The target is a cyclic nucleotide-binding domain-containing protein from Verrucomicrobiae.

Target sequence: MNEAALIEVLRASSDFSSVSERSLGELVRSGTVREPAVGTEIVSQGEPSQQLWILLSGGLDILIGGEPINQVSRPGEVVGQISAVSMTPATATVRIASASTCLCIPHRALHQLFGAYPDLAEALLRSMAKYLGKR

Starting minibinder: MSIEEEILEAALGQDDEGLEAIIRMAEYLLEIMKRHFGNGGDSSRRFIRMLERIIRILKKERDERRKKRRR

A model of the two together, with the target as the first chain:
Amino acid sequence: MNEAALIEVLRASSDFSSVSERSLGELVRSGTVREPAVGTEIVSQGEPSQQLWILLSGGLDILIGGEPINQVSRPGEVVGQISAVSMTPATATVRIASASTCLCIPHRALHQLFGAYPDLAEALLRSMAKYLGKR
Amino acid sequence: MSIEEEILEAALGQDDEGLEAIIRMAEYLLEIMKRHFGNGGDSSRRFIRMLERIIRILKKERDERRKKRRR
Repeated sequence: MNEAALIEVLRASSDFSSVSERSLGELVRSGTVREPAVGTEIVSQGEPSQQLWILLSGGLDILIGGEPINQVSRPGEVVGQISAVSMTPATATVRIASASTCLCIPHRALHQLFGAYPDLAEALLRSMAKYLGKR
Repeated sequence: MSIEEEILEAALGQDDEGLEAIIRMAEYLLEIMKRHFGNGGDSSRRFIRMLERIIRILKKERDERRKKRRR
């Protein structure tokens, strides 16, 4: 998937709809596209996440204490942002529920991005509010 | 409902651990924004002020919860 296609997926999400194309380009270039196997726990409850994940296609399960509490399937949805940004233990597990493609942004890249692109910081805060409201 | 109101509603609805995590994330973002955009444009200053308001409100709630636990 090329940069333009990745930007279009993110721009379609309400979380990123107000983020400039320049800022989205920098976000995409800072990350790696991955296709983890179904059943993979890309974020583990109780462990600091070293990266945040943005769903590009497919579906994710959200679990607390081993119990599924929610699902994430809309392209552009962000998971693991609280832990990846603040390096605190993750509050939930995120597991690949179906064949999925994700954009992974490491913590170090997030720090640099927020220092240069404040609209990205606002977008992640908006995404966090939406994510927590679902729990 | 504004984004600020949405963030506050979601955060105030969390247990103590969740509230603390949101405060720490907001403080982290505020520190970065002030360091890099303290003299920036209007949108950056508005975002900084929003973070300051959110943190102030959430810390007040955290302190109230801590007082109730100590009784």

All structures and changes in binding described here are computed predictions, and none has been confirmed by measurement.

## Design 1: Ile3→Gly

Each swap alters the template, the best binder so far. Ile3, in the binder's first helix, rests against target Arg126. Predicted affinity with Ile3→Gly: no real departure from the template. Glycine only grazes target Glu122 and Arg126, but binder Ile7 now reaches Arg126, perhaps compensating. The template stays.

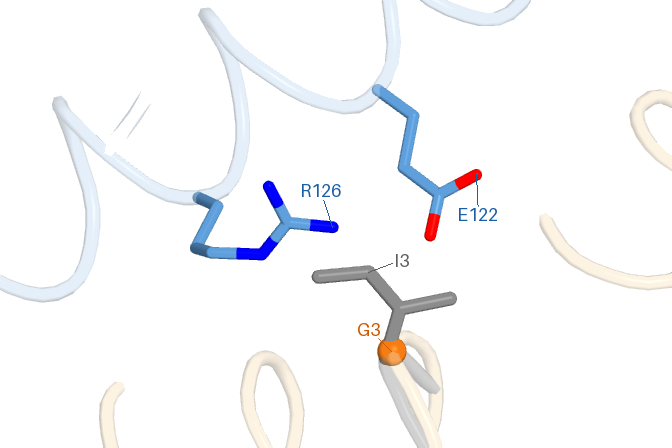
Ile3→Gly near target Glu122 and Arg126, with the old side chain gray, the new residue orange and the target's residues blue. Each close-up shows one of several predicted models, with close polar atoms joined by dashes; the discussion ignores those that don't recur across predictions.

## Design 2: Glu6→Thr + Ile32→Thr

Glu6, in the first helix, brushes target Ala129; Ile32, in the second, lies against target His111 and Phe114. The predicted affinity conferred by the pair trails the template's, and neither swap is kept. No reliable pose emerges. A polar threonine may suit the aromatic patch poorly, but either swap could be responsible.

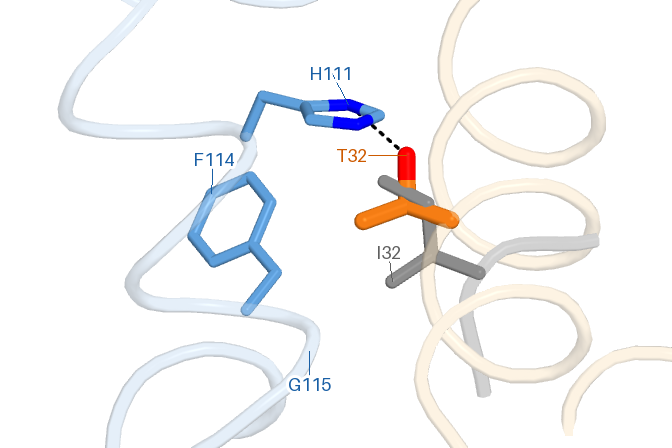
Ile32→Thr with target His111, Phe114 and Gly115.

## Design 3: Tyr28→Phe

Tyr28, in the second helix, contacts target Val85 and His107 and hydrogen-bonds to His111. Binding of the Tyr28→Phe variant is modelled as on par with the template's. The ring meets Val85 and His111 without the hydrogen bond, suggesting that the hydroxyl adds little. Tyrosine stays.

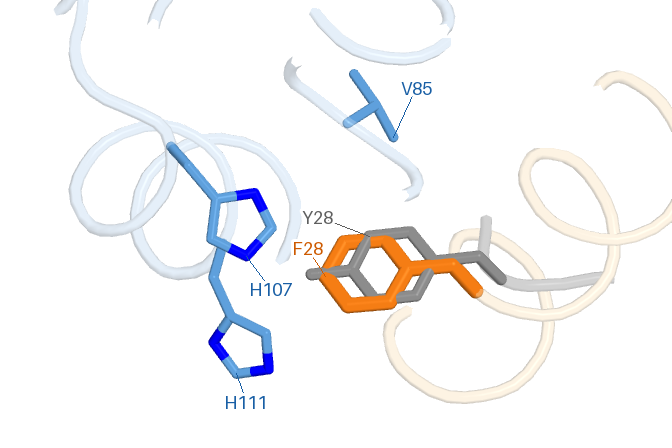
Tyr28→Phe with target Val85, His107 and His111.

## Design 4: Met25→Phe

Met25, in the second helix, sits among target Ile82, Val85 and Met128. The predicted effect of Met25→Phe on binding is favorable. Phenylalanine keeps these partners and adds target Leu125, probably because its broad, rigid ring fills the hydrophobic hollow more completely. This design becomes the template.

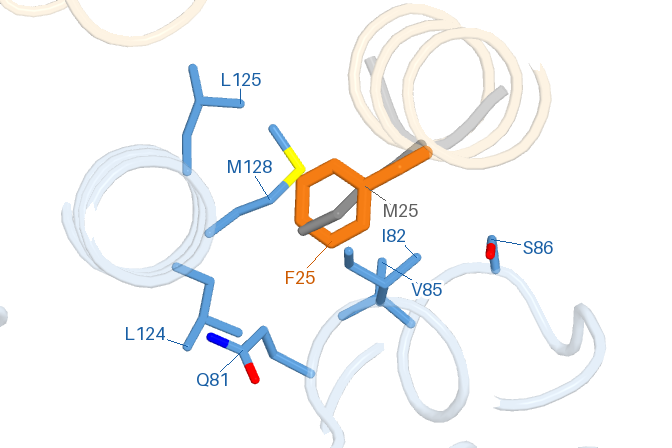
Met25→Phe amid target Gln81, Ile82, Val85, Ser86, Leu124, Leu125 and Met128.

## Design 5: Ala21→Asn

Ala21, in the second helix, makes glancing contact with target Ile82. Benchmarked against the template, Ala21→Asn ranks lower for predicted binding and is dropped. Asparagine only skims target Thr91, although binder Arg35 gains a hydrogen bond to target His111. In this pose the amide finds no partner, which may leave its desolvation cost unpaid.

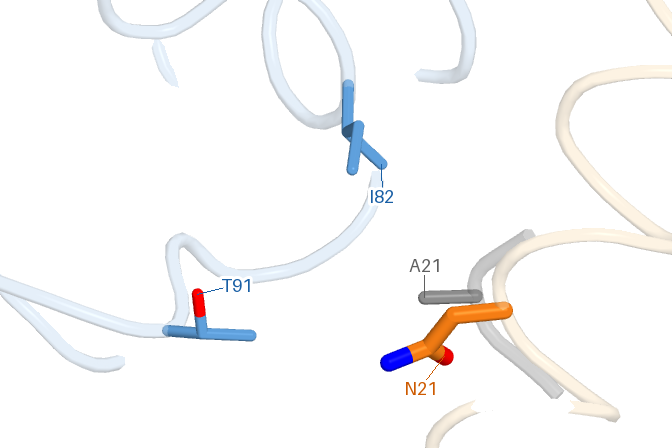
Ala21→Asn near target Ile82 and Thr91.

## Design 6: Ile3→Lys + Ile32→Phe

Ile3 adjoins target Arg126, and Ile32 covers target His111 and Phe114. With both swaps in the binder, predicted affinity falls steeply, so the template stands. The complex cannot be placed with confidence. Lysine might repel the arginine, or phenylalanine might crowd the aromatic patch; the two effects cannot be separated.

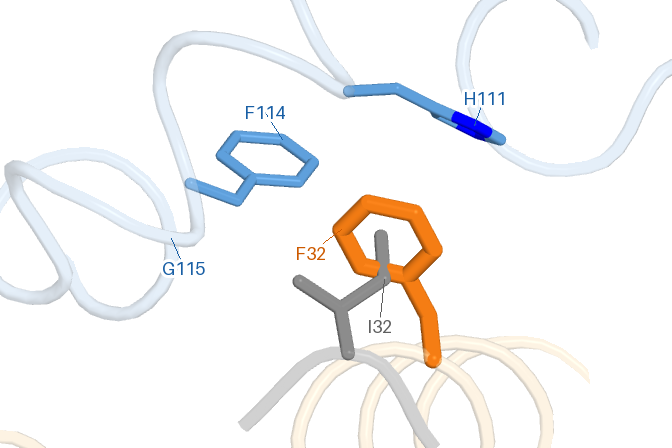
Ile32→Phe with target His111, Phe114 and Gly115.

## Design 7: Ile3→Val

This swap shortens the side chain facing target Arg126 by one carbon. Predicted affinity with Ile3→Val: a decline from the template, which is retained. No dependable pose is found. Lost bulk is an unconvincing explanation, since glycine was tolerated here earlier, and the cause remains unclear.

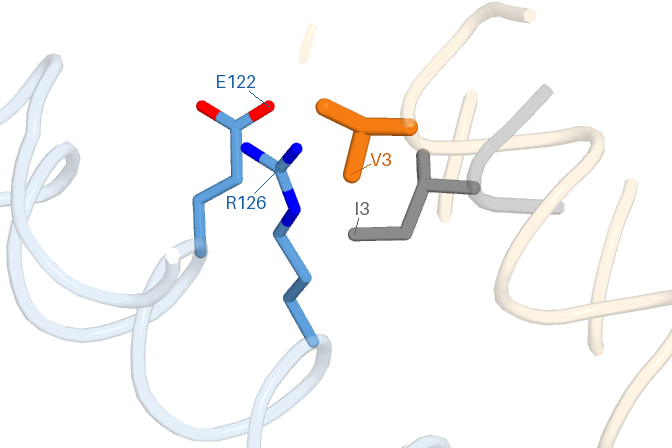
Ile3→Val near target Glu122 and Arg126.

## Design 8: Gly18→Val

Gly18, early in the second helix, has no steady contact with the target. The predicted affinity conferred by Gly18→Val far exceeds the template's. Valine settles against Thr91 in a target loop. It likely supplies nonpolar surface where there was none, and replacing a flexible glycine may also steady the helix. The swap is carried forward.

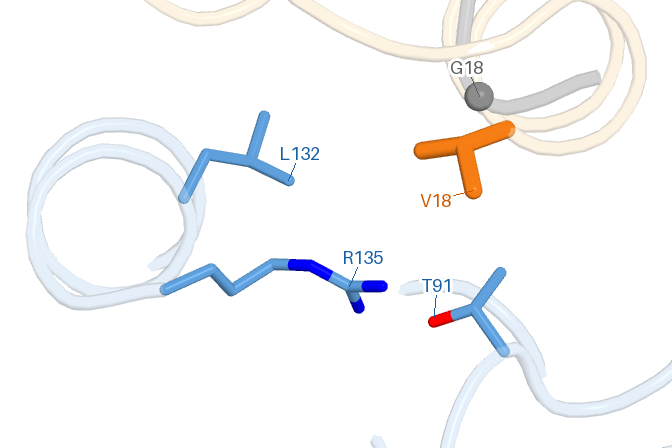
Gly18→Val with target Thr91, Leu132 and Arg135.

## Design 9: Phe37→His

Phe37, late in the second helix, spreads over target Gly115, Ala116 and Pro118. Binding of the Phe37→His variant is predicted to be weaker than the template's. Histidine keeps Pro118 and hydrogen-bonds to the Gly115 backbone, but loses Ala116. The polar bond apparently cannot replace a hydrophobic ring on this surface, and phenylalanine stays.

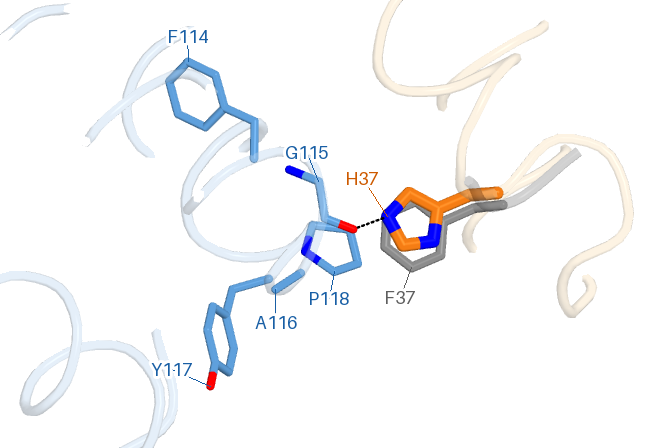
Phe37→His beside target Phe114, Gly115, Ala116, Tyr117 and Pro118.

## Design 10: Ile22→Val

Ile22, in the second helix, leans on target Met128 and Leu132. The computed effect of Ile22→Val on binding is beneficial, and the swap joins the template. Valine touches the same residues, so the contacts do not explain the gain, though a smaller side chain may fit more easily.

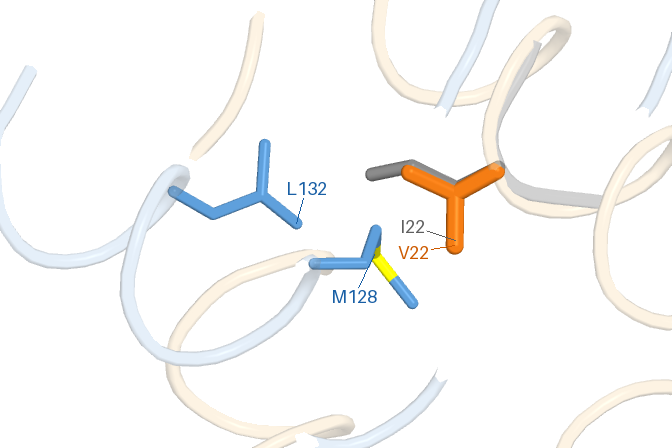
Ile22→Val against target Met128 and Leu132.

## Design 11: Ile3→Leu + Ile7→Val

In the first helix, Ile3 meets target Arg126, while Ile7 meets target Leu125 and Ala129. Set against the template, this variant ranks higher for predicted binding, and both swaps are adopted.

Leu3 spans target Glu122, Leu125 and Arg126, and Val7 keeps its predecessor's partners. Binder Ala10 gains target Ala129 and binder Gln14 bonds to the target Leu132 backbone, while binder Val22 and Leu51 lose contacts. The helix may seat better, but neither swap can be credited alone.

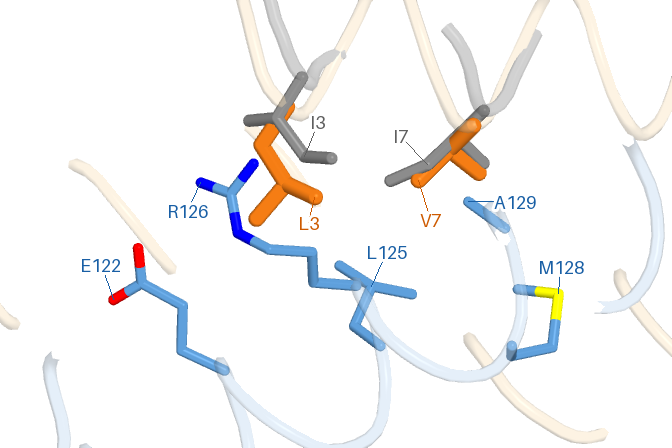
Ile3→Leu + Ile7→Val along target Glu122, Leu125, Arg126, Met128 and Ala129.

## Design 12: Ala21→Asn

In the current template, Ala21 lightly brushes target Ile82, Ser86, Thr88 and Thr91. With asparagine in its place, predicted affinity holds, and the template is unchanged. Asn21 now contacts target Thr88 and hydrogen-bonds to the target Pro89 backbone. Finding a partner may offset the penalty seen in design 5, a reminder that a swap's effect depends on its surroundings.

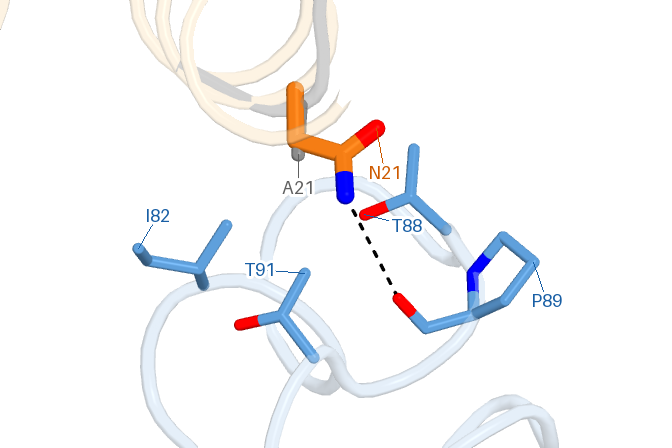
Ala21→Asn with target Ile82, Thr88, Pro89 and Thr91.

## Design 13: Ala10→Met

Ala10, in the first helix, nestles against target Ala129 and Leu132. Predicted affinity with Ala10→Met: essentially that of the template. Methionine shifts to target Leu132 and Gly133, and other contacts form nearby, but binder Gln14 loses its bond to the Leu132 backbone. Gains and losses seem to cancel, and alanine stays.

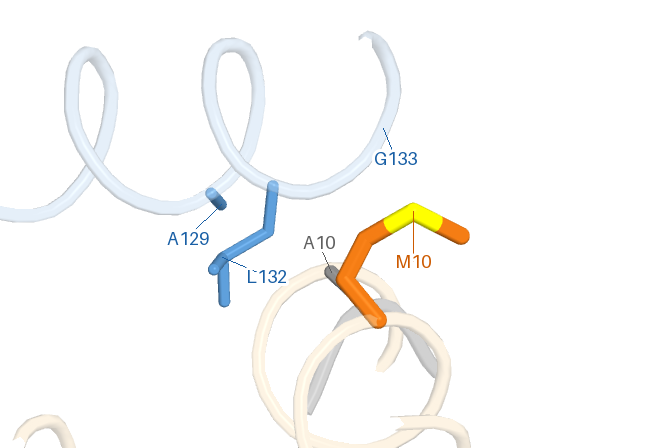
Ala10→Met with target Ala129, Leu132 and Gly133.

## Design 14: Arg24→Lys

Arg24, in the second helix, lies along target Thr88. The predicted affinity conferred by Arg24→Lys roughly equals the template's. Lysine makes the same contact, suggesting that either long, basic side chain serves. Arginine is retained.

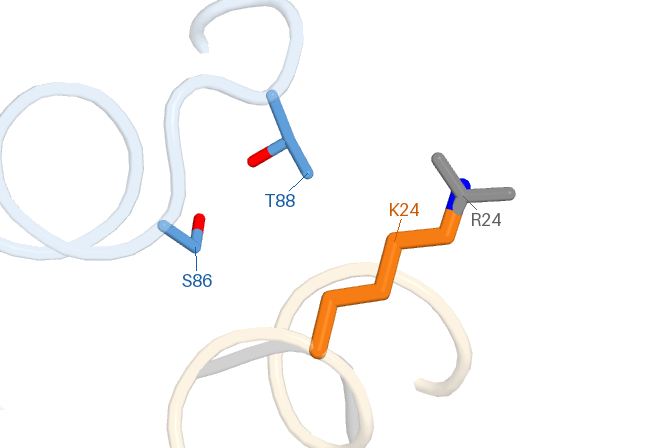
Arg24→Lys near target Ser86 and Thr88.

## Design 15: Gln14→Met + Phe47→Tyr

Gln14, in a binder loop, touches target Leu132 and hydrogen-bonds to its backbone and to target Arg135. Phe47, in the third helix, covers target Ala121, Glu122 and Leu125. This variant's binding is predicted to be much weaker than the template's, and it is set aside. No trustworthy pose results. Methionine cannot reproduce the amide's bonds, and tyrosine may bury a hydroxyl; either could contribute.

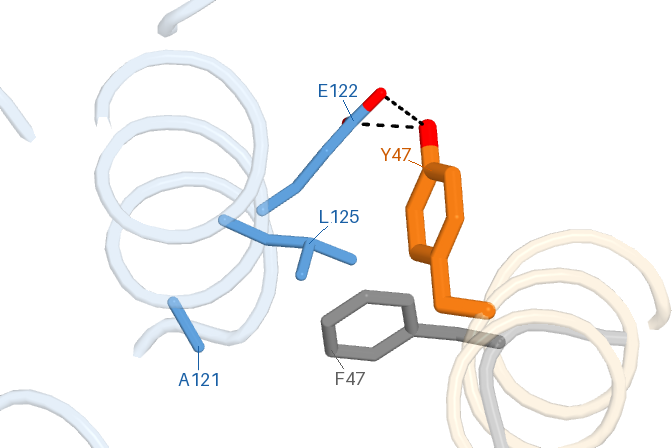
Phe47→Tyr with target Ala121, Glu122 and Leu125.

## Design 16: Leu51→Phe

Leu51, in the third helix, just reaches target Leu125. The predicted effect of Leu51→Phe on binding is strongly detrimental, so leucine stays. The ring does engage Leu125, and some second-helix contacts appear, but binder Val7, Ala10 and Tyr28 lose their packing against target Ala129, Leu132 and His111, respectively. The extra bulk probably nudges the helices out of position.

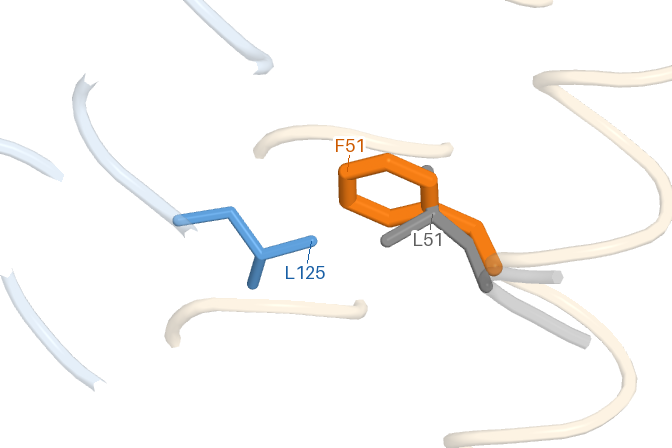
Leu51→Phe against target Leu125.

## Design 17: Ala21→Asn + Phe47→Leu

Ala21 lies loosely beside target Ile82, Ser86, Thr88 and Thr91, and Phe47 rests on target Ala121, Glu122 and Leu125. Compared with the template, the pair ranks lower for predicted binding and is not kept. Asn21 repeats its contacts from design 12, while Leu47 only grazes the ring's former partners. Since Ala21→Asn alone is neutral on this template, losing the ring is the likelier cause.

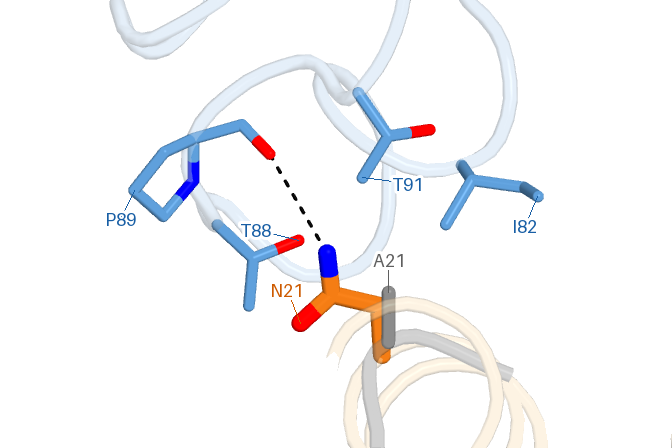
Ala21→Asn with target Ile82, Thr88, Pro89 and Thr91.

## Design 18: Met33→Gln

Met33, in the second helix, contacts target Phe114, Pro118 and Ala121. When glutamine takes its place, predicted affinity holds. Gln33 trades that packing for a hydrogen bond to the Phe114 backbone, apparently an even exchange, although binder Gln14 also loses its bond to target Arg135. Methionine remains.

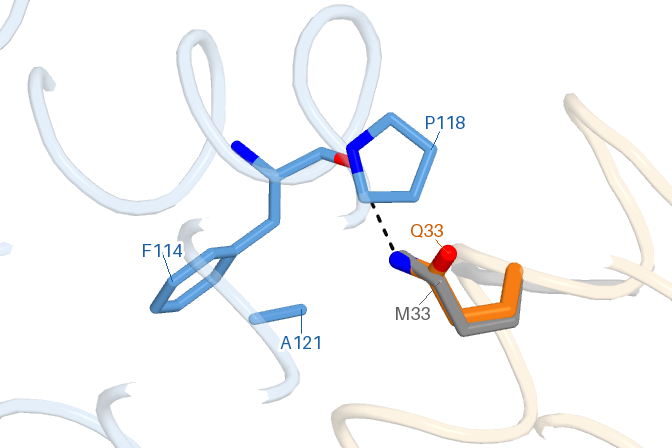
Met33→Gln with target Phe114, Pro118 and Ala121.

## Design 19: Tyr28→Val

Tyr28 now touches target Val85, His107, His111 and Phe114, with a hydrogen bond to His111. Predicted affinity with Tyr28→Val: no clear change, so the template stands. Valine keeps only Val85. Since phenylalanine also preserved that contact, it may be all this position needs.

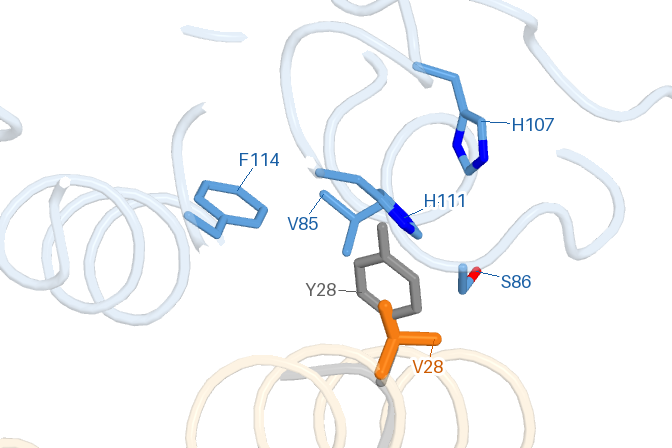
Tyr28→Val with target Val85, Ser86, His107, His111 and Phe114.

## What the target wants from a binder

The best binder is design 11, carrying Ile3→Leu + Ile7→Val + Gly18→Val + Ile22→Val + Met25→Phe. It has a confidently modelled interface and is predicted to bind far better than the starting design.

Final sequence: MSLEEEVLEAALGQDDEVLEAVIRFAEYLLEIMKRHFGNGGDSSRRFIRMLERIIRILKKERDERRKKRRR

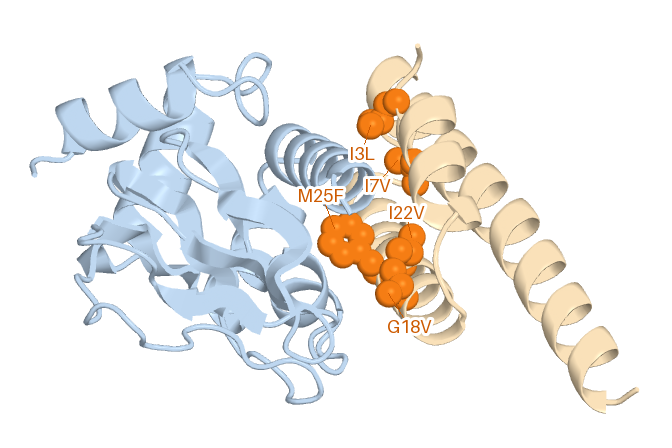
The whole final complex, with the target pale blue, the binder pale orange and side chains that differ from the start as orange spheres.

The predictions favor a largely hydrophobic face with carefully sized side chains. The binder's second helix carries most of it: an aromatic ring at 25 in the hollow around target Ile82, Val85, Leu125 and Met128, valine at 18 against target Thr91, and valine at 22 beside target Met128. Leu29 and Ile32 cover target Phe114, though neither was varied alone. Phenylalanine is favored at 37, over target Gly115 to Pro118, and at 47, beside target Ala121 and Leu125.

Along the first helix, the predictions favor Leu3 and Val7 as a pair, with Gln14 just beyond supplying hydrogen bonds to target Leu132 and Arg135. Binder positions 10, 24, 28 and 33 tolerate the alternatives tried, without predicted gain.

The predictions argue against phenylalanine at 51, histidine at 37, valine at 3 alongside Ile7, and probably leucine at 47. Paired swaps that disturb Ile32, or Gln14 and Phe47, also fare poorly. New hydrogen bonds from swapped side chains at best break even here, while the clearest predicted gains come from nonpolar groups that fill available space without crowding their neighbors.